Tuning a minibinder against a Streptomyces secreted protein

The target, a secreted protein from Streptomyces: MHITTPGAGRRRRTALAAAVGALLAGTVLASPARAAATATTCGMREGITMRDSVGNVFGRALYCDNLPSDVYARAAFDAPVTGWLVLSPSWFTCYTNGPKDTQGNTVWYYTQGDQVGEMPRIKAWGTVPAEVVQVPAGAAHPYPADLPRCPWY

The starting design, a 70-residue minibinder: MKFKILKEALKEYKKGKTKVILKGFKFYLYEDKKTGKVYLEIFFYSIKEGEYKEVKFIFKNLEETEKFID

The predicted pose of the binder on its target:
Amino acid sequence: MHITTPGAGRRRRTALAAAVGALLAGTVLASPARAAATATTCGMREGITMRDSVGNVFGRALYCDNLPSDVYARAAFDAPVTGWLVLSPSWFTCYTNGPKDTQGNTVWYYTQGDQVGEMPRIKAWGTVPAEVVQVPAGAAHPYPADLPRCPWY
Amino acid sequence: MKFKILKEALKEYKKGKTKVILKGFKFYLYEDKKTGKVYLEIFFYSIKEGEYKEVKFIFKNLEETEKFID
Repeated sequence: MHITTPGAGRRRRTALAAAVGALLAGTVLASPARAAATATTCGMREGITMRDSVGNVFGRALYCDNLPSDVYARAAFDAPVTGWLVLSPSWFTCYTNGPKDTQGNTVWYYTQGDQVGEMPRIKAWGTVPAEVVQVPAGAAHPYPADLPRCPWY
Repeated sequence: MKFKILKEALKEYKKGKTKVILKGFKFYLYEDKKTGKVYLEIFFYSIKEGEYKEVKFIFKNLEETEKFID
């Protein structure tokens, strides 16, 4: 399949994305490991429009590589899983606080997962613990320092 | 654990399965016996991109795979 395949009888490629191995497209085929830690420049992006499932609109967000993760309805490991974040990089619109992750951070980032889990009307929006977001080595959370706090958490 | 269903896929792999379907994901987990490398391929529909996507991870060996998943 490497691709989403194809259509018209056949072809493959590709897709896979942002940047993703864009070059094996014909046939996106055996993709190189995305986790080869190829750096996305992790940083705030301006001039965007993202809208969550309840009508909040974000004009800027952190764009940064991420690990795969459950996405939680609240910043809590026992919260319902609204979806799963798998693609990297992803957009993270604001932060809140919850229990410590494995690195001791209490910061959780708001984002949209790729696949929908529980609470399907939420369309996979929720939070992930800080360790999921691959901020620059040595950087503090929340990153960047001017990322806004999510007002509803 | 950040992506809990991946632990389930690893568990099934250890029972001898190379393809696991869970929660709308397809997981392929397999070893290249010549190199010892382990491949994890994840196929899923992305609501963010409106299309099916694939992500692939390559690990030095099973131990590194388990560390990533654990």

The site centres on the target's Pro68, Trp84, Val86 and Leu87, a largely nonpolar surface bordered by polar Asp70, Asp114 and Gln115. Each round alters the working design, the best binder so far, and is judged against it. All structures and binding effects here are model predictions, and experiments might show otherwise.

If we introduce E49R and F57M, should we expect the binder to improve?

Prediction: No, expect a large decline. In its loop, Arg49 keeps the contact with target Leu87 and adds a hydrogen bond to the backbone of target Pro89. On strand 4, however, Met57 only grazes target Pro68, where phenylalanine packed. Losing that ring may matter, though neither substitution is tested alone.

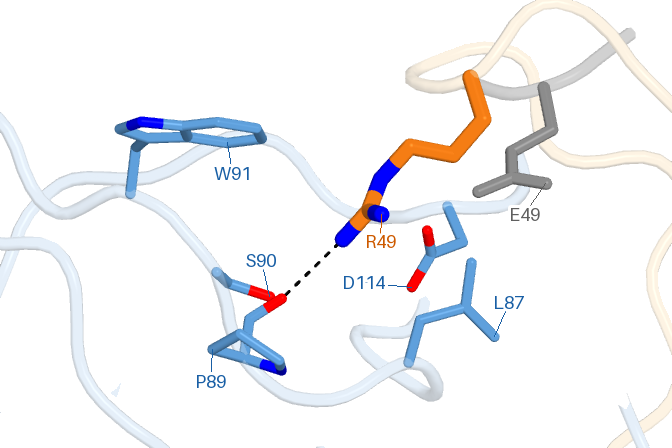
E49R near target Leu87 and Pro89, with the old side chain gray, the new one orange and target residues blue. Throughout, dashed lines are the polar contacts of just the one model drawn; the text goes by what most predictions agree on, which may be fewer bonds.

Could you say whether F3Y with K56R is favourable for binding?

Prediction: No, strongly unfavourable. Tyr3, in the binder's opening loop, hydrogen-bonds to the backbone of target Pro68 but gives up phenylalanine's packing on target Trp84 and Val86. A hydroxyl may suit that nonpolar spot poorly. Binder position 56, on strand 4, makes only glancing contacts either way.

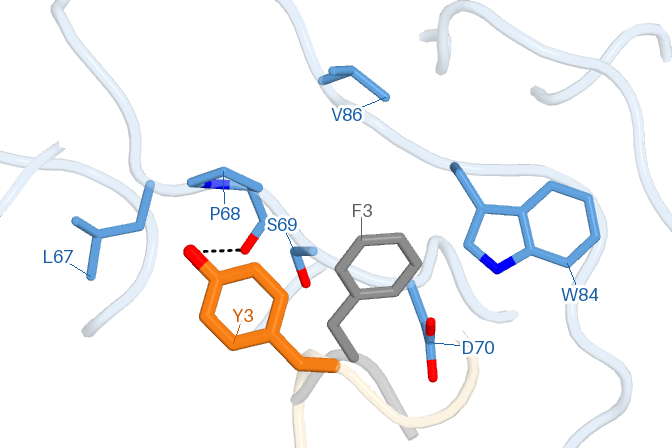
F3Y among target Pro68, Ser69, Trp84 and Val86.

Do F43Y and F57Y weaken the interaction?

Prediction: No, it tightens, and both enter the working design. Binder position 43, on strand 3, has no steady target contact before or after, and Tyr57 rests on target Pro68 as phenylalanine did. The binder shifts, bringing its Met1 onto target Phe77, but the contacts do not clearly explain the gain.

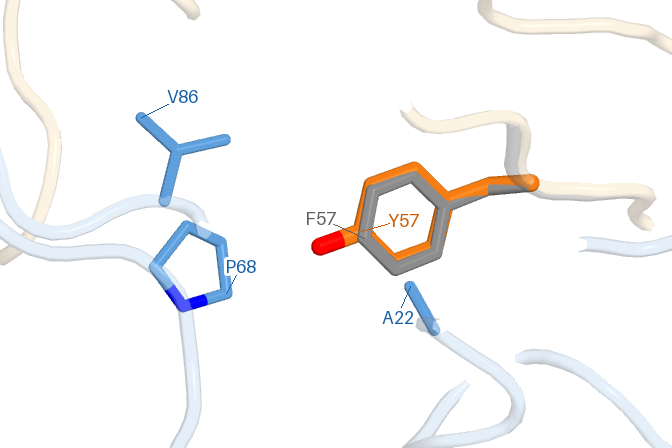
F57Y near target Pro68 and Val86, with the old binder laid onto the new pose.

Should we expect Y45H to improve the binder?

Prediction: No, expect a decline. On strand 3, the binder's Tyr45 hydrogen-bonds through its backbone to target Gln115, whereas histidine merely brushes Asp114 and Gln115. The tyrosine side chain may help hold that backbone in position.

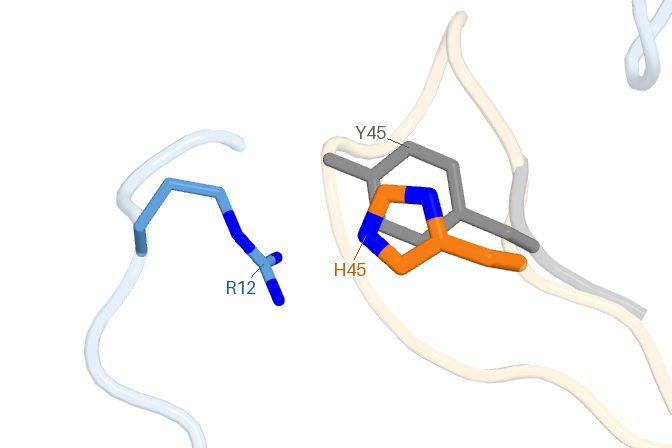
Y45H with target Arg12, the old binder laid onto the new pose.

Is I5L with E54I a favourable change?

Prediction: Yes, favourable, and both are carried forward. Leu5, in helix 1, packs on target Trp84 as isoleucine did. On strand 4, Glu54 had no steady contact, but Ile54 forms backbone hydrogen bonds with target Gly26 and Val28. Binder Phe59 and Phe68 also reach target Pro32. Isoleucine's preference for strands may encourage this pairing, although the credit cannot be separated from I5L.

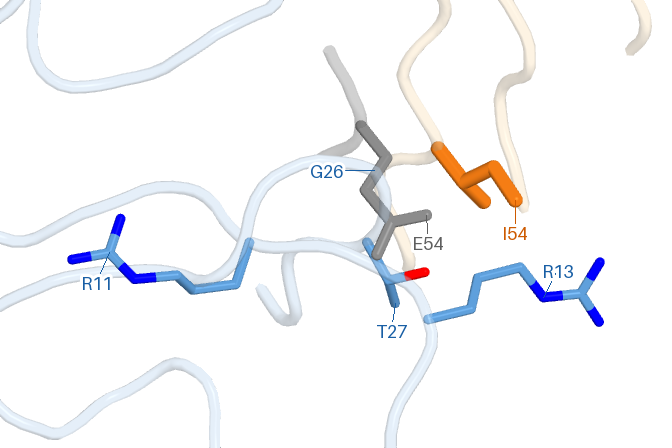
E54I beside target Gly26 and Thr27.

Does F59Y weaken the interaction?

Prediction: Yes, it weakens it. The binder's Phe59, on strand 4, lies against target Pro32, while tyrosine finds no steady contact. Backbone bonds from binder Ile54 and Lys56 to target Val28 also disappear, suggesting that the added hydroxyl unsettles this edge.

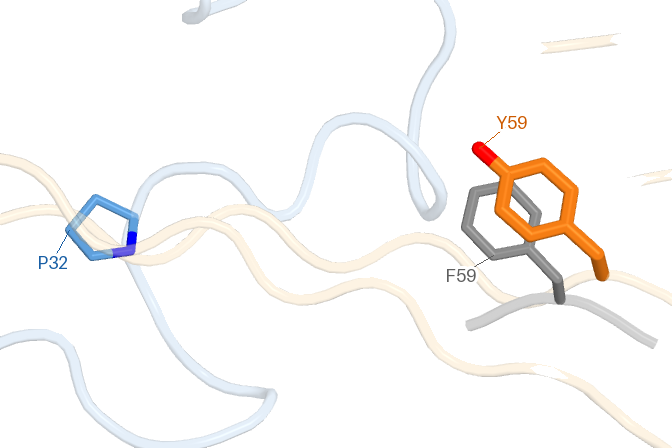
F59Y beside target Pro32.

If we introduce F44R, should we expect an improvement?

Prediction: No, expect a steep decline. The binder's Phe44, on strand 3, covers target Val86, Leu87 and Asp114. With arginine, the binder cannot be placed with confidence. A charged, flexible side chain probably replaces the ring poorly on this mostly nonpolar patch, even with an aspartate nearby.

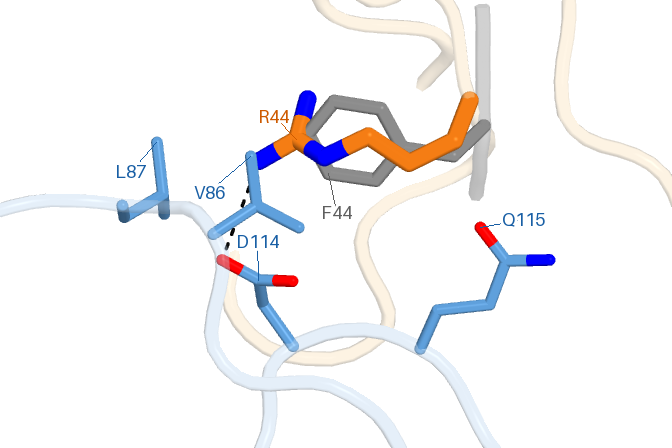
F44R near target Val86, Leu87, Asp114 and Gln115.

Would L5F with F25W be favourable for binding?

Prediction: No, markedly unfavourable. Binder Phe5 still meets target Trp84, and Trp25, on strand 2, keeps its contacts with target Trp84, Val86 and Gln115, adding a hydrogen bond to the last. Yet the binder shifts, its Lys4 leaving target Asp70 and its Lys23 leaving Trp84. The larger rings may crowd this area.

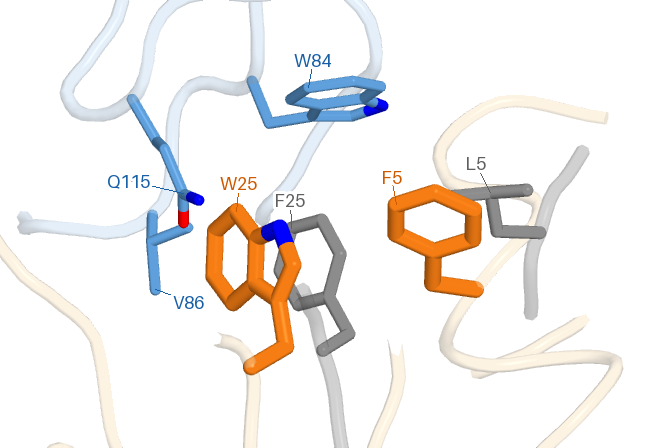
F25W and L5F around target Trp84, Val86 and Gln115.

Do F25W and F44L weaken the interaction?

Prediction: Yes, greatly. Both new side chains touch the same target residues as the phenylalanines did. The binder moves nonetheless, its Lys23 losing target Trp84 and Gln115, and its Ser46 losing a hydrogen bond to target Asp114. Appearing in both this round and the previous one makes F25W suspect, but it is never tested alone.

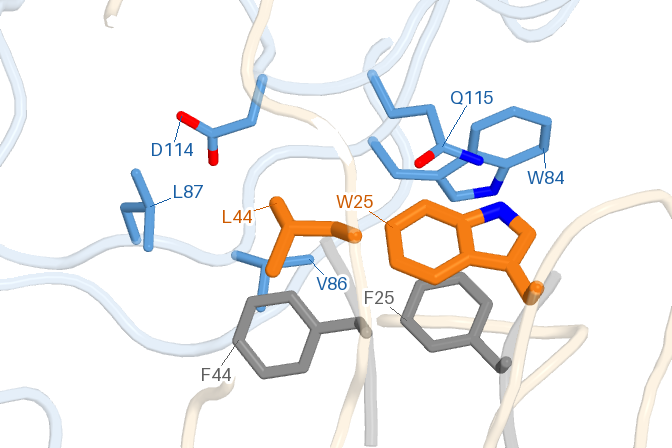
F44L and F25W against target Trp84, Val86, Leu87, Asp114 and Gln115.

Should we expect Y52K and F68V to improve the binder?

Prediction: No, expect a decline. The binder's Phe68, in helix 2, spans target Pro32 and Pro68, and valine, probably too short, holds neither. On strand 4, Lys52 loses tyrosine's faint contact with target Gly26. The backbone bonds to target Val28 go too.

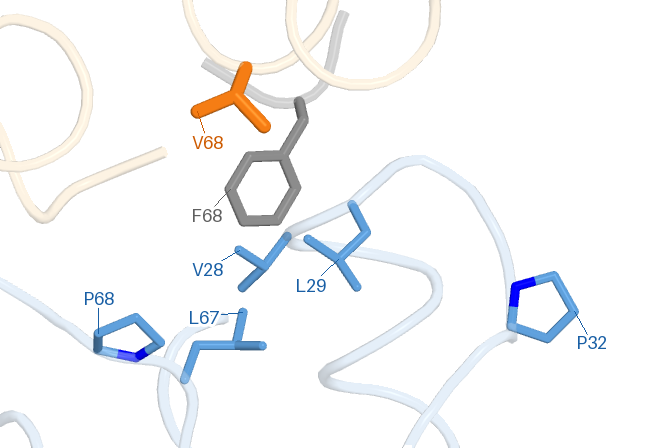
F68V near target Pro32, Leu67 and Pro68.

Could you say whether M1L is a favourable change?

Prediction: Yes, favourable, and it joins the working design. At the start of the binder chain, methionine packs on target Pro68, while leucine also reaches target Leu67. Its branched, nonpolar side chain probably fits this surface better.

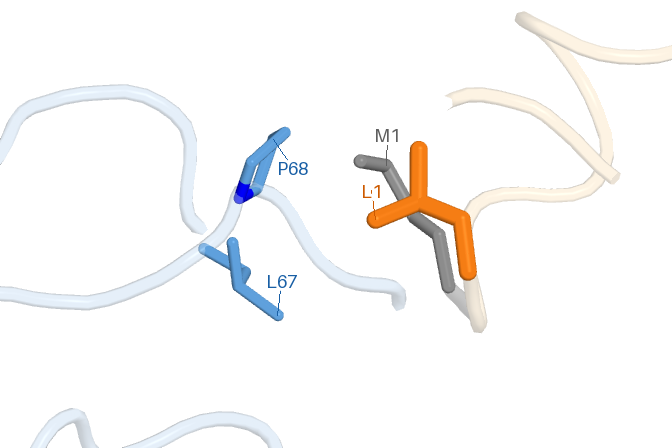
M1L beside target Leu67 and Pro68.

Do I54S and Y57F weaken the interaction?

Prediction: No, it is essentially unaffected, and the working design stays. Binder Ser54 loses isoleucine's packing on target Ala25 and Thr27 and its backbone bonds to Gly26 and Val28. Binder Phe57 keeps target Ala30 and Pro68 but loses Pro32. The contacts do not explain this tolerance, which cautions against crediting earlier gains to Ile54 or Tyr57 alone.

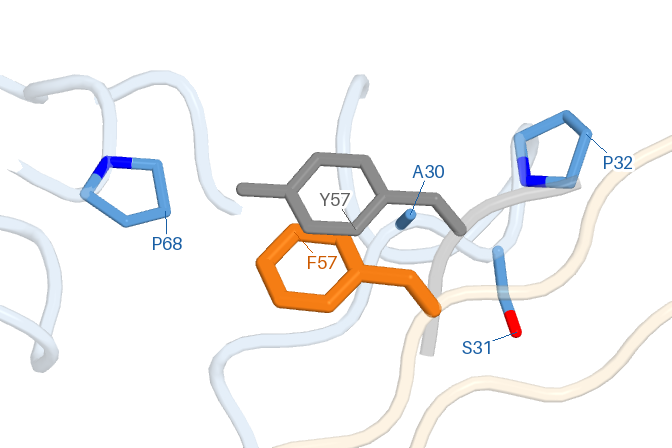
Y57F near target Ala30, Pro32 and Pro68.

If we introduce G24T and I47V, should we expect an improvement?

Prediction: No, expect a large decline. No reliable pose emerges for these two loop substitutions. Binder Gly24 only skims target Gln115, while Ile47 packs on target Val116 and Lys123 and pairs its backbone with Asp114. Branched threonine may strain the loop, or the shorter valine may weaken the packing.

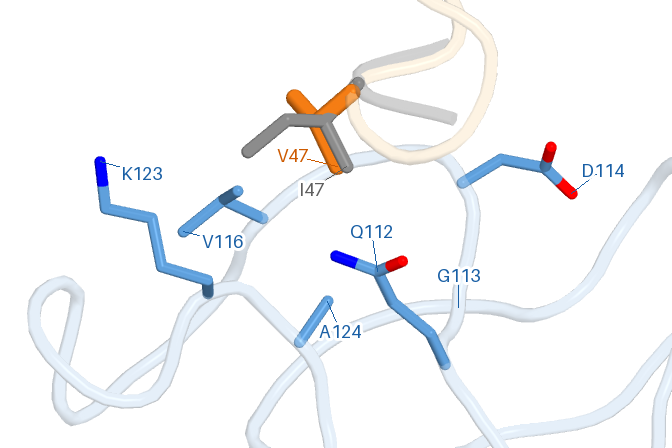
I47V near target Asp114, Val116 and Lys123, with the variant laid onto the earlier design's pose.

Is K2R with G24N favourable for binding?

Prediction: Neutral, neither favourable nor harmful, so neither is kept. Binder Arg2 retains lysine's contacts with target Asp70 and Phe77 and adds a salt bridge to Glu131. Binder Asn24 stays marginal, so glycine is evidently not essential there. The binder's Lys23 loses its backbone bond to target Gln115, perhaps offsetting the new bridge.

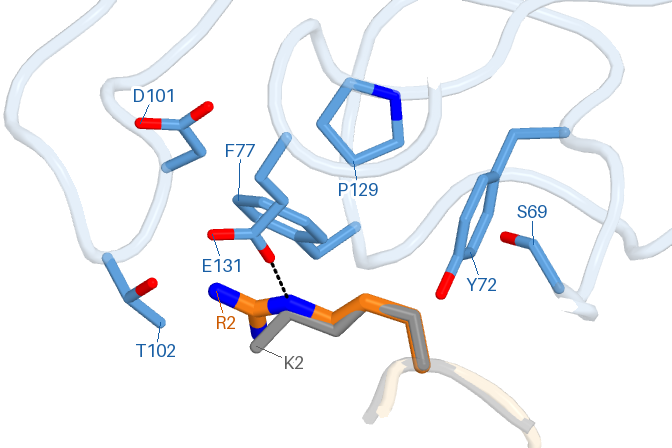
K2R near target Phe77 and Glu131.

Do K48I and K53R weaken the interaction?

Prediction: No, it is essentially unchanged, and neither is adopted. In its loop, binder Ile48 still packs on target Gln112 but loses lysine's salt bridge to Asp114 and hydrogen bonds to Ser90 and Gln112. On strand 4, Arg53 keeps target Leu87 but leaves Gly26. The polar contacts may be worth little because water competes for them.

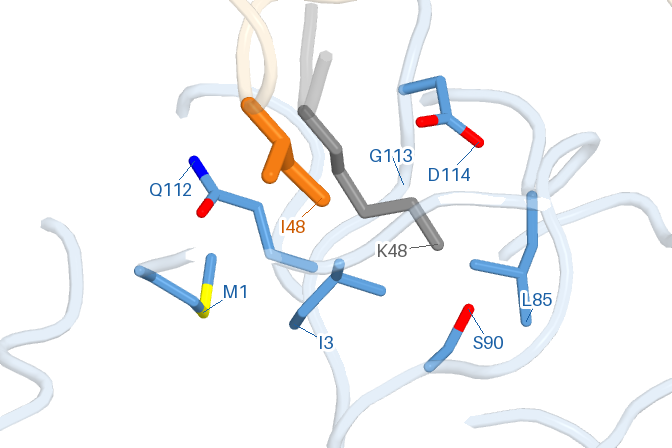
K48I near target Ser90, Gln112 and Asp114.

Should we expect L1Y and K48R to improve the binder?

Prediction: No, expect a sharp decline. Binder Tyr1 leaves target Leu67 and Pro68 for Tyr72, Phe77 and Pro129, hydrogen-bonding to Glu131. Binder Arg48 preserves the bonds to target Ser90 and Asp114 and adds one to the Leu87 backbone. The binder shifts, and its Lys2 loses target Phe77. Tyrosine's relocation is a plausible cause, though arginine may contribute.

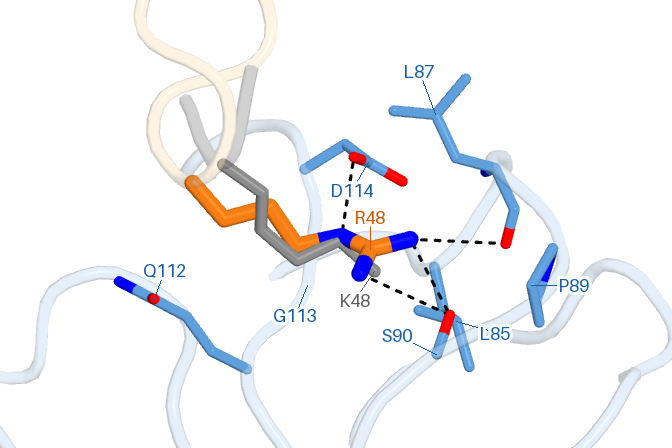
K48R near target Leu87, Ser90, Gln112 and Asp114.

The best design overall carries M1L, I5L, F43Y, E54I and F57Y. It is predicted to bind far better than the start, with a confidently modelled interface.

Its sequence: LKFKLLKEALKEYKKGKTKVILKGFKFYLYEDKKTGKVYLEIYFYSIKEGEYKIVKYIFKNLEETEKFID

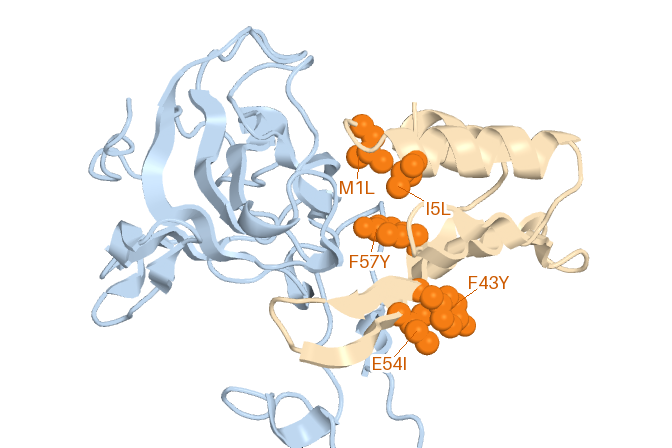
The final complex, with the target pale blue, the binder pale orange and side chains that differ from the start as orange spheres.

For this target, the predictions favor a close nonpolar fit. Keep phenylalanine at binder positions 3, 25 and 44 over the target's Trp84, Val86 and Leu87 patch, with an aliphatic residue at 5. Cover target Pro32, Leu67 and Pro68 with the binder's Leu1, Phe59, Phe68 and an aromatic ring at 57. Retain binder Tyr45 and Ile47, whose backbones bond to target Gln115 and Asp114. Binder strand 4 pairs with target Gly26 to Ala30, though some of that pairing appears dispensable, as does the salt bridge from binder Lys48.

The predictions argue against charge at binder position 44, histidine at 45 and a hydroxyl at 59. Less certainly, since these came in pairs, they discourage tyrosine at 1 or 3, bulkier residues at 5 or 25, and smaller ones at 47 or 68. An extra hydrogen bond or salt bridge is no assurance of better predicted binding, especially when nonpolar packing is lost.